The target is small ribosomal subunit protein bS6 from Spirochaetota.

Target sequence: MRDYEFTVIFDANEEKTTAGLELVTQAFAEKGVIITKQDDMGVRTLAYLIKKQDKGHYVYFELQADPADIKGYEKQFLLAPQILKFLFVKKEIHAPKKKD

Starting nanobody, numbered sequentially along its chain: QVQLQESGGGLVQPGGSLRLSCAASGFTVNDYIMSWVRQAPGEGREWVSSILPNSDKTYYADSVKGRFTIARDNVKNTLYLLMDSLKSDDTAVYYCARIPGIGESASWGQGTQVTVSS

Structure prediction before any mutation:
């Protein structure tokens, strides 16, 4: 298990945003991903068109996930029409600020 | 306002059984992915089990498969974890978690202590 940051941009249509989040969180539940933080950043204007959209609904996660499962999520999410873009970033084991 | 309250923990001998309860208020349990997560002293959080909304689909960590059962009672709006064949490695605080929807925050209960000792 490793710590990840995960940012996902959904189609800003409310029904597609909801369906996209359900797809993501169900995939996470199937493999036992622990969501330690979820920040709904709302609808934002994109710097360029993605799937012919100029806006997207941003959601940010902090996760505890098995590195072996990340490629599977990436393959699944690339095929989802509700997801415009996403990125997993592995957090450094010794990069976080130490506790006080 | 969303609240989760775990109960049913305690001291038990190896091989024993416990049933944990997670009483929920402010939302309908059946509408959310619900999870059990545990944390032993000095260790990170470990996922235990999840149950999908409007479904009997359940998932388990390999360490508990065949011994633990997650269940939901929609009438009581309560999540359960039935634990059998308990081992010392199962000693931890057990938390009930609600996976949030759009615009919602993650919700966790206060936890209930399970201690398996011989």
């Amino acid at each position: 298990m490793r710590d990840y940051e995960f940012t996902v941009i959904f189609d800003a249509n409310e029904e597609k945003t909801t369906a996209g989040l359900e797809l993501v969180t169900q995939a996470f539940a199937e493999k036992g991903v622990i969501i330690t933080k979820q920040d709904d950043m709302g609808v934002r204007t994109l710097a360029y068109l993605i799937k012919k959209q100029d806006k997207g609904h941003y959601v940010y996660f902090e996760l505890q996930a098995d590195p072996a499962d990340i490629k599977g999520y990436e393959k699944q999410f690339l095929l989802a029409p509700q997801i415009l873009k996403f990125l997993f970033v592995k957090k450094e084991i010794h990069a976080p600020k130490k506790k006080d | 306002q969303v609240q989760l309250q775990e109960s049913g923990g305690g001291l038990v001998q190896p091989g024993g059984s416990l049933r944990l309860s997670c009483a929920a208020s402010g939302f309908t349990v059946n509408d959310y992915i619900m999870s059990w997560v545990r944390q032993a002293p000095g260790e990170g959080r470990e996922w235990v089990s999840s149950i999908l909304p409007n479904s009997d689909k359940t998932y388990y960590a390999d360490s508990v498969k065949g011994r633990f059962t997650i269940a939901r009672d929609n009438v009581k709006n309560t999540l359960y974890l039935l634990m059998d064949s308990l081992k010392s490695d199962d000693t931890a605080v057990y938390y009930c978690a609600r996976i949030p929807g759009i615009g919602e925050s993650a919700s966790w209960g206060q936890g209930t202590q399970v201690t398996v000792s011989s």

All structures and binding changes described here are computational predictions, not experimental observations.

## Trial 1: G101E

Modeling suggests that G101E costs the binder much of its affinity. Gly101, in CDR3, only grazes the target's Leu21 and Gln38, and the variant has no reliable binding pose. A charge beside the nonpolar Leu21 may be unfavorable. The starting design remains the current lead.

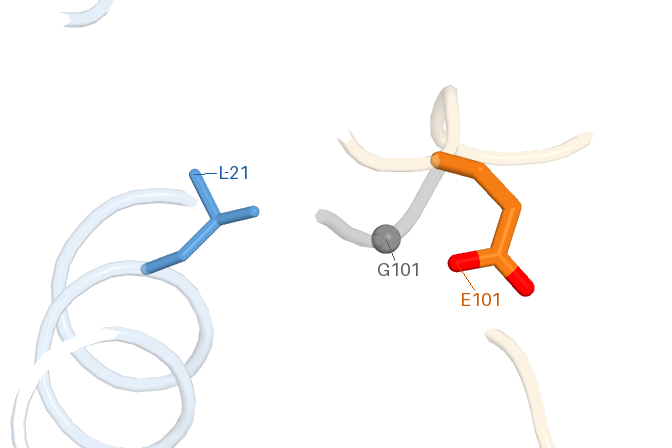
G101E overlaid on the earlier pose near target Leu21, with the old residue gray, the new one orange and the target blue. Here and below, any dashes link polar atoms that lie close in one sampled model; the text goes by what most predictions agree on, which may be fewer bonds.

## Trial 2: Y59D

In brief, the prediction for Y59D is much worse. The ring of Tyr59, in CDR2, rests against target Glu30. Aspartate removes that ring and may repel the glutamate, although the variant cannot be placed well enough to tell.

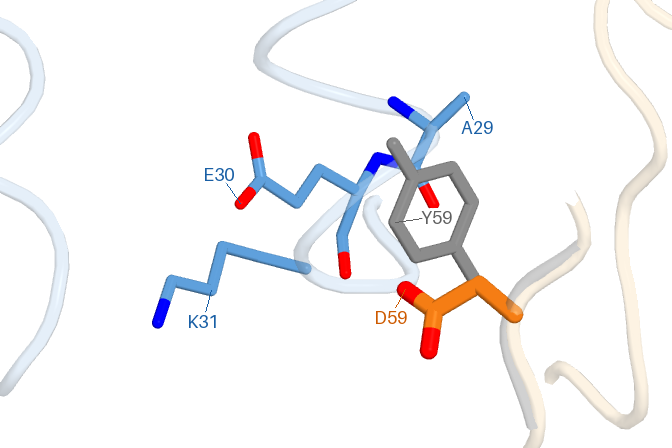
Y59D overlaid on the earlier pose, with target Ala29, Glu30 and Lys31.

## Trial 3: S50T/Y59F/G103Y

The S50T/Y59F/G103Y combination severely compromises predicted affinity. In the current lead, CDR2's Ser50 skims target Ala29, Tyr59 meets Glu30, and CDR3's Gly103 makes a backbone hydrogen bond to Asp40. A bulky tyrosine might disturb that bond, but the new pose is uncertain and no single change can be blamed.

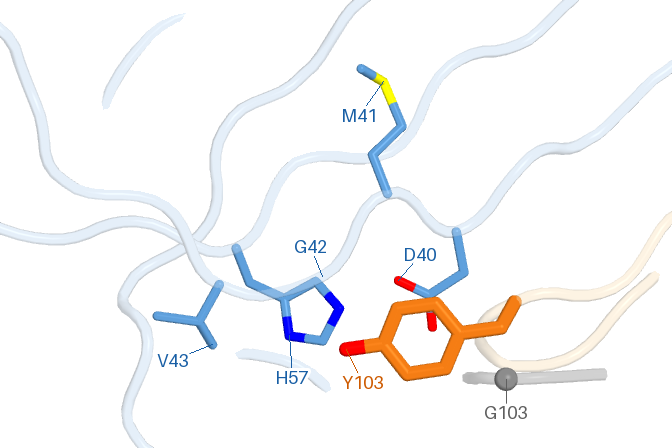
G103Y overlaid on the earlier pose, with target Asp40, Met41, Gly42, Val43 and His57.

## Trial 4: I99V/I102F/G103S

With I99V/I102F/G103S, modeling points to a large loss of affinity. All three sit in CDR3: Ile99 lies against target Thr25 and Ile35, Ile102 covers Thr17 and Leu21, and Gly103 bonds to Asp40. Resizing them together may spoil the loop's fit, and no dependable pose emerges.

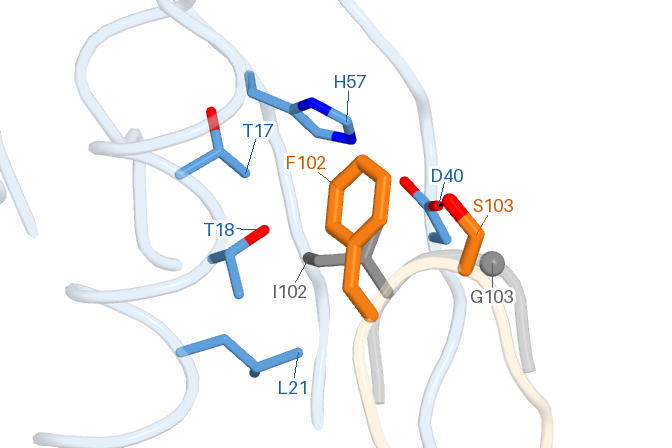
I102F and G103S with target Thr17, Thr18, Leu21, Asp40 and His57.

## Trial 5: L52P

The computed verdict on L52P is far worse. Leu52, in CDR2, makes only light contact with target Gln26 and Ala29, which hardly explains why the variant lacks a clear pose. Proline restricts the backbone and removes an amide hydrogen, so it may distort the loop.

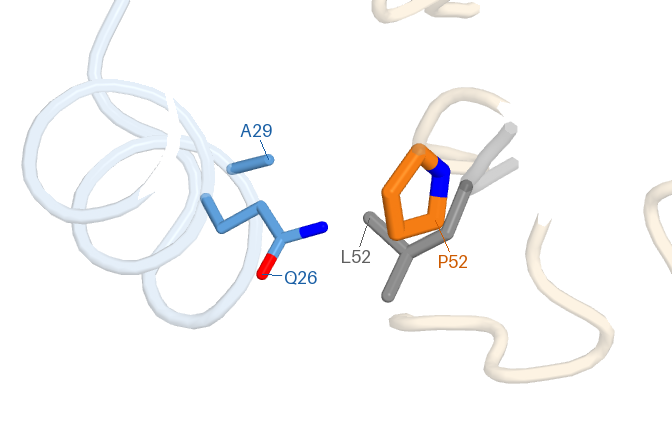
L52P with target Gln26 and Ala29.

## Trial 6: I33M/S50R/G101D

Together, I33M/S50R/G101D sharply reduce predicted affinity. Ile33, in CDR1, sits against Thr25, Gln26 and Ala29 on a target helix, while the binder's Ser50 and Gly101 have only glancing contacts. New charges near target Ala29 and Leu21 could be costly, but the pose is unresolved and the effects cannot be separated.

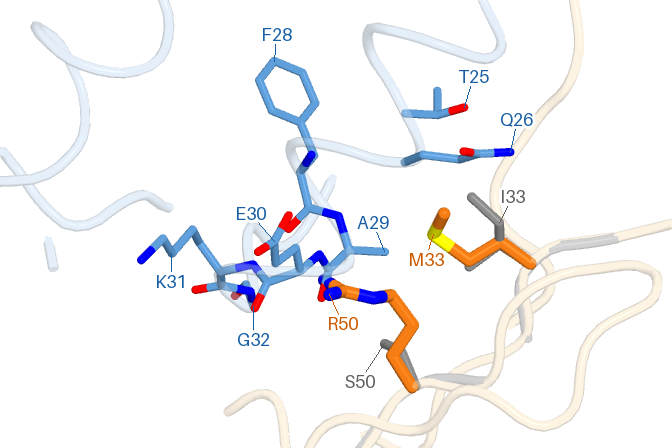
I33M and S50R overlaid on the earlier pose, with target residues including Thr25, Gln26 and Ala29.

## Trial 7: A106V

Modeling suggests that A106V brings a large gain in affinity. Ala106, in CDR3, has no lasting contact with the target, whereas valine reaches Ile35 and Lys37 on a target strand. Its extra methyl groups probably fill space against the isoleucine and the hydrocarbon stem of the lysine. This variant becomes the current lead.

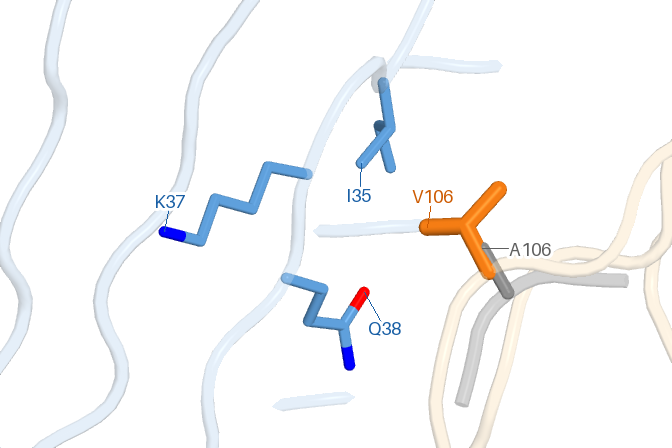
A106V with target Ile35, Lys37 and Gln38.

## Trial 8: Y59D/G101R/V106I

For Y59D/G101R/V106I, the prediction is much worse. The binder loses its ring against target Glu30, gains a charge near Leu21 and enlarges the side chain facing Ile35 and Lys37, leaving no trustworthy pose. Y59D was already damaging alone, so this says little about the other two changes.

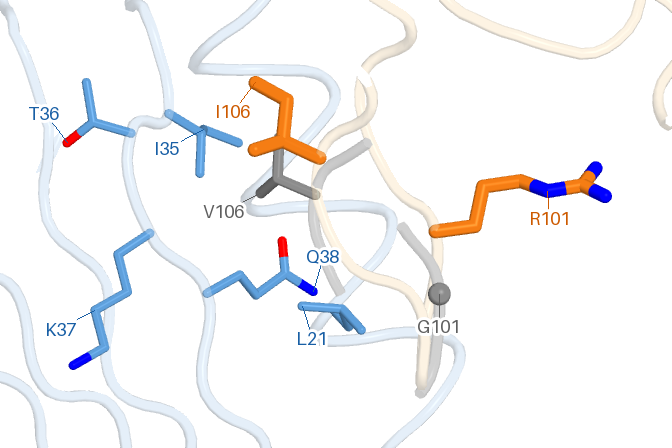
V106I and G101R with target Leu21, Ile35, Thr36, Lys37 and Gln38.

## Trial 9: G101Y

The G101Y change leaves predicted affinity about the same. Tyrosine trades glycine's faint contacts with target Leu21 and Gln38 for packing against Glu22, and the binder's Ile102 picks up target His57. Since a large residue fits, the trouble with G101E was more likely charge than size. The added contacts bring no clear benefit, and Gly101 stays.

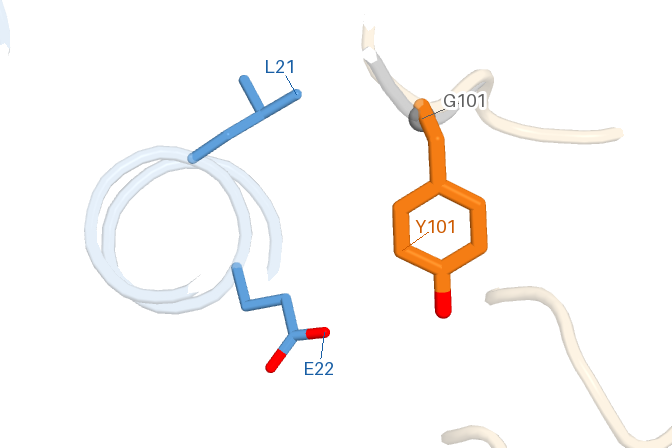
G101Y with target Leu21 and Glu22.

## Trial 10: P53R

With P53R, the modeled binder gains affinity. Pro53, in CDR2, has no consistent target partner, but the long, positive arginine forms a salt bridge with target Glu22, the likely source of the gain. The binder's Tyr59 also acquires a hydrogen bond to target Glu30. P53R joins A106V in the current lead.

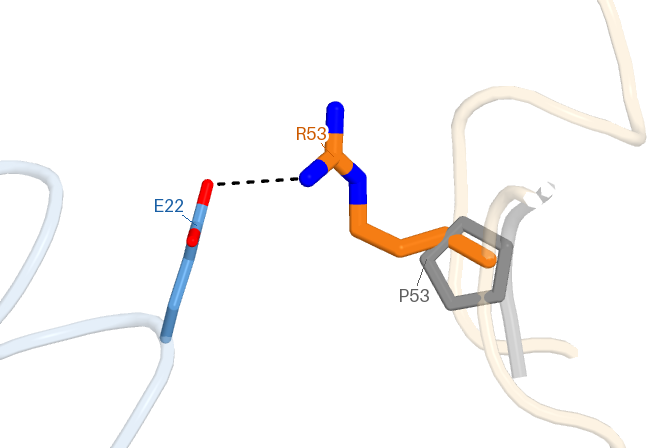
P53R with target Glu22.

## Trial 11: G103E

Summed up, G103E is computed to be far worse. The backbone hydrogen bond to target Asp40 survives, so the contacts alone do not explain the loss. Glutamate may be repelled by that aspartate, or the loop may need glycine's flexibility.

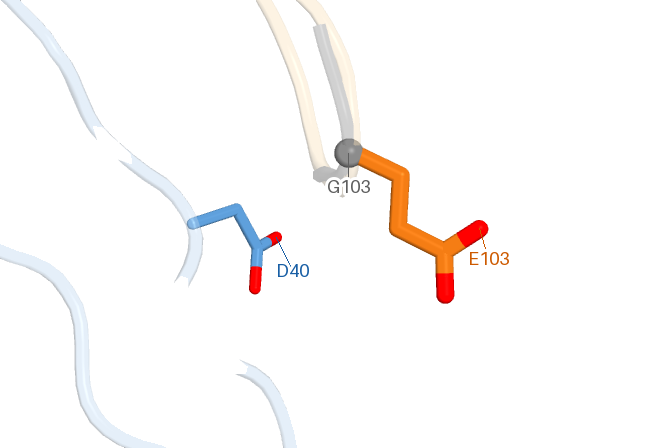
G103E with target Asp40.

## Trial 12: E104M

The E104M change lowers predicted affinity. Both glutamate and methionine at this CDR3 position merely brush target Gln38, and the binder's Gly101 even gains a backbone hydrogen bond to that residue. These contacts give no reason for the decline, and Glu104 is kept.

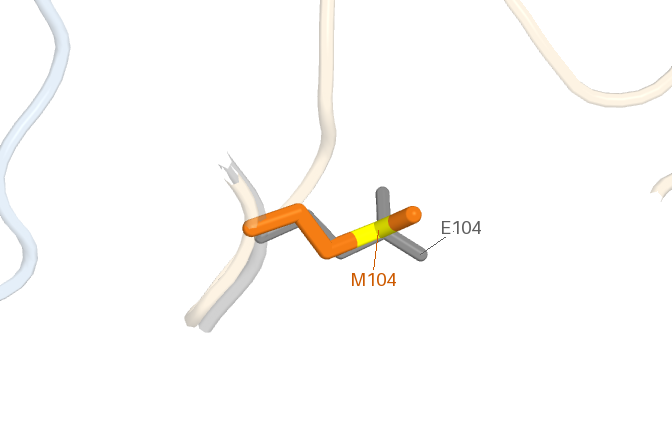
E104M, with no target residue close enough to be drawn.

## Trial 13: I33N/K57R/P100G

Modeling suggests that I33N/K57R/P100G improves affinity. Asn33 keeps only light contact with target Thr25 and Gln26, and CDR2's Arg57 just reaches Gln26, where lysine had no stable contact. In CDR3, Gly100 replaces proline's packing against target Gln38 with a backbone hydrogen bond, perhaps helped by a freer backbone.

Elsewhere, the binder's Arg45, Tyr59 and Ile102 gain packing against target Ile34, Ala29 and Thr18, respectively, while Tyr59 loses its hydrogen bond to Glu30. No single change can take the credit, and all three enter the current lead.

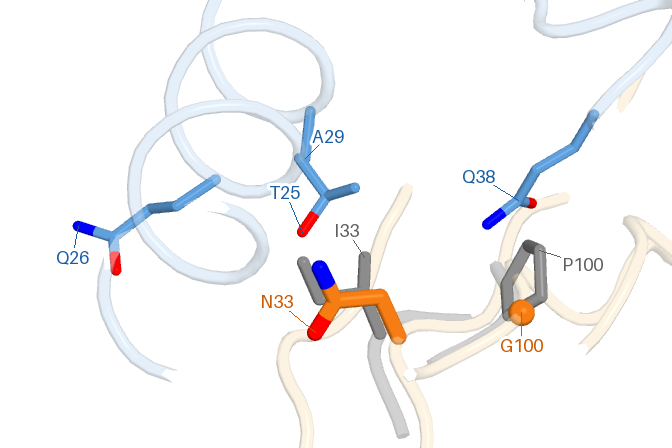
I33N and P100G with target Thr25, Gln26, Ala29 and Gln38.

## Trial 14: I102N

The forecast for I102N is much worse. Ile102 nestles against Thr17, Thr18 and Leu21 on the target helix, and with asparagine there is no convincing pose. A polar amide is probably a poor substitute for hydrocarbon on this patch.

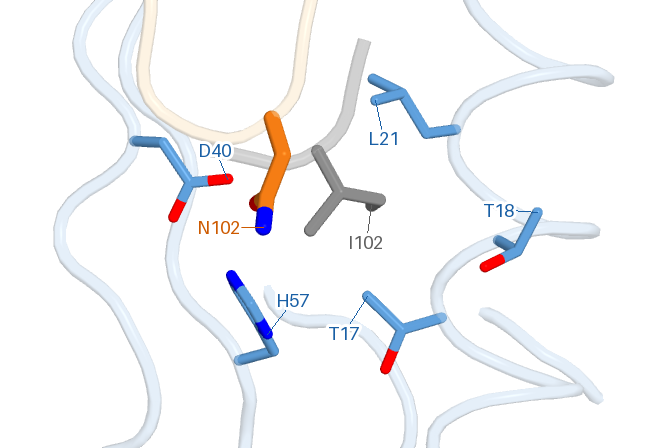
I102N overlaid on the earlier pose, with target Thr17, Thr18, Leu21, Asp40 and His57.

## Trial 15: R57K

The R57K reversion largely spares predicted affinity. Either positive side chain only skims target Gln26, which suggests that the gain in trial 13 comes from I33N, P100G or both. The current lead keeps Arg57.

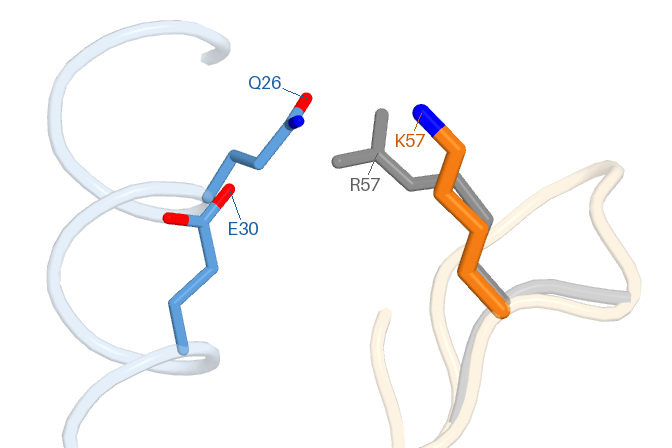
R57K with target Gln26 and Glu30.

## Trial 16: L52E

With L52E, modeling indicates a steep loss of affinity. Leu52 now rests against target Gln26, while the variant cannot be positioned reliably. As both proline and glutamate fare badly, leucine's shape and nonpolar surface seem to matter. A negative charge may also be unwelcome near a helix bearing Glu22 and Glu30.

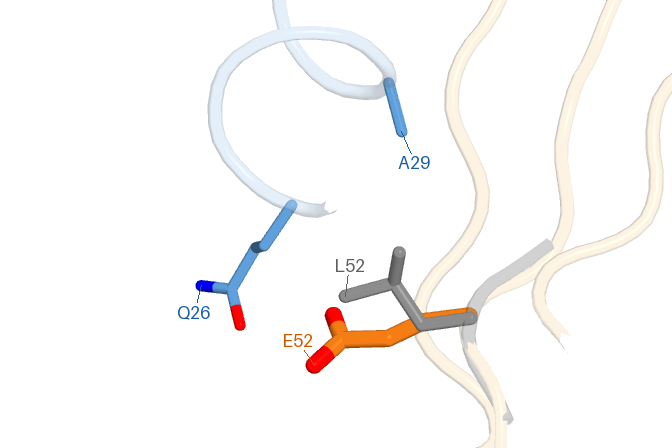
L52E overlaid on the earlier pose, with target Gln26 and Ala29.

## What the predictions favor

The best design is that of trial 13, carrying I33N/P53R/K57R/P100G/A106V. It is predicted to bind far better than the start, with a confidently modeled interface.

Final sequence: QVQLQESGGGLVQPGGSLRLSCAASGFTVNDYNMSWVRQAPGEGREWVSSILRNSDRTYYADSVKGRFTIARDNVKNTLYLLMDSLKSDDTAVYYCARIGGIGESVSWGQGTQVTVSS

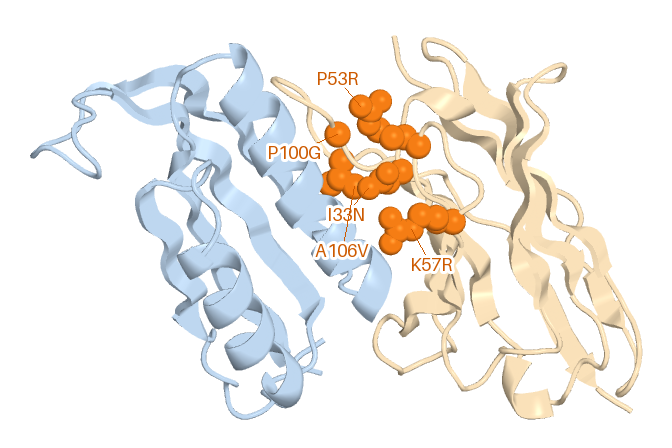
The final complex, with the target pale blue, the binder pale orange and side chains that differ from the start as orange spheres.

The predictions favor a CDR3 that combines nonpolar packing with backbone hydrogen bonds. Valine at 106, the clearest single gain, meets target Ile35, Lys37 and Gln38. Ile99 lies against Thr25 and Ile35, and Ile102 against Thr17, Thr18 and Leu21. The binder's Gly100 and residues 104 to 106 hydrogen-bond with target Gln38, while glycine is preferred at 103, opposite Asp40.

Along the target helix, the favored CDR2 offers a positive Arg53 to Glu22, a nonpolar Leu52 to Gln26 and an aromatic Tyr59 to Ala29 and Glu30. Framework residues Val37, Arg45, Trp47 and Trp108 gather around target Ile34, though none was varied. Binder position 57 accepts lysine or arginine, and 101 accepts glycine or tyrosine.

The predictions argue against acidic residues at binder positions 52, 59, 101 and 103, and against proline at 52, asparagine at 102 and methionine at 104.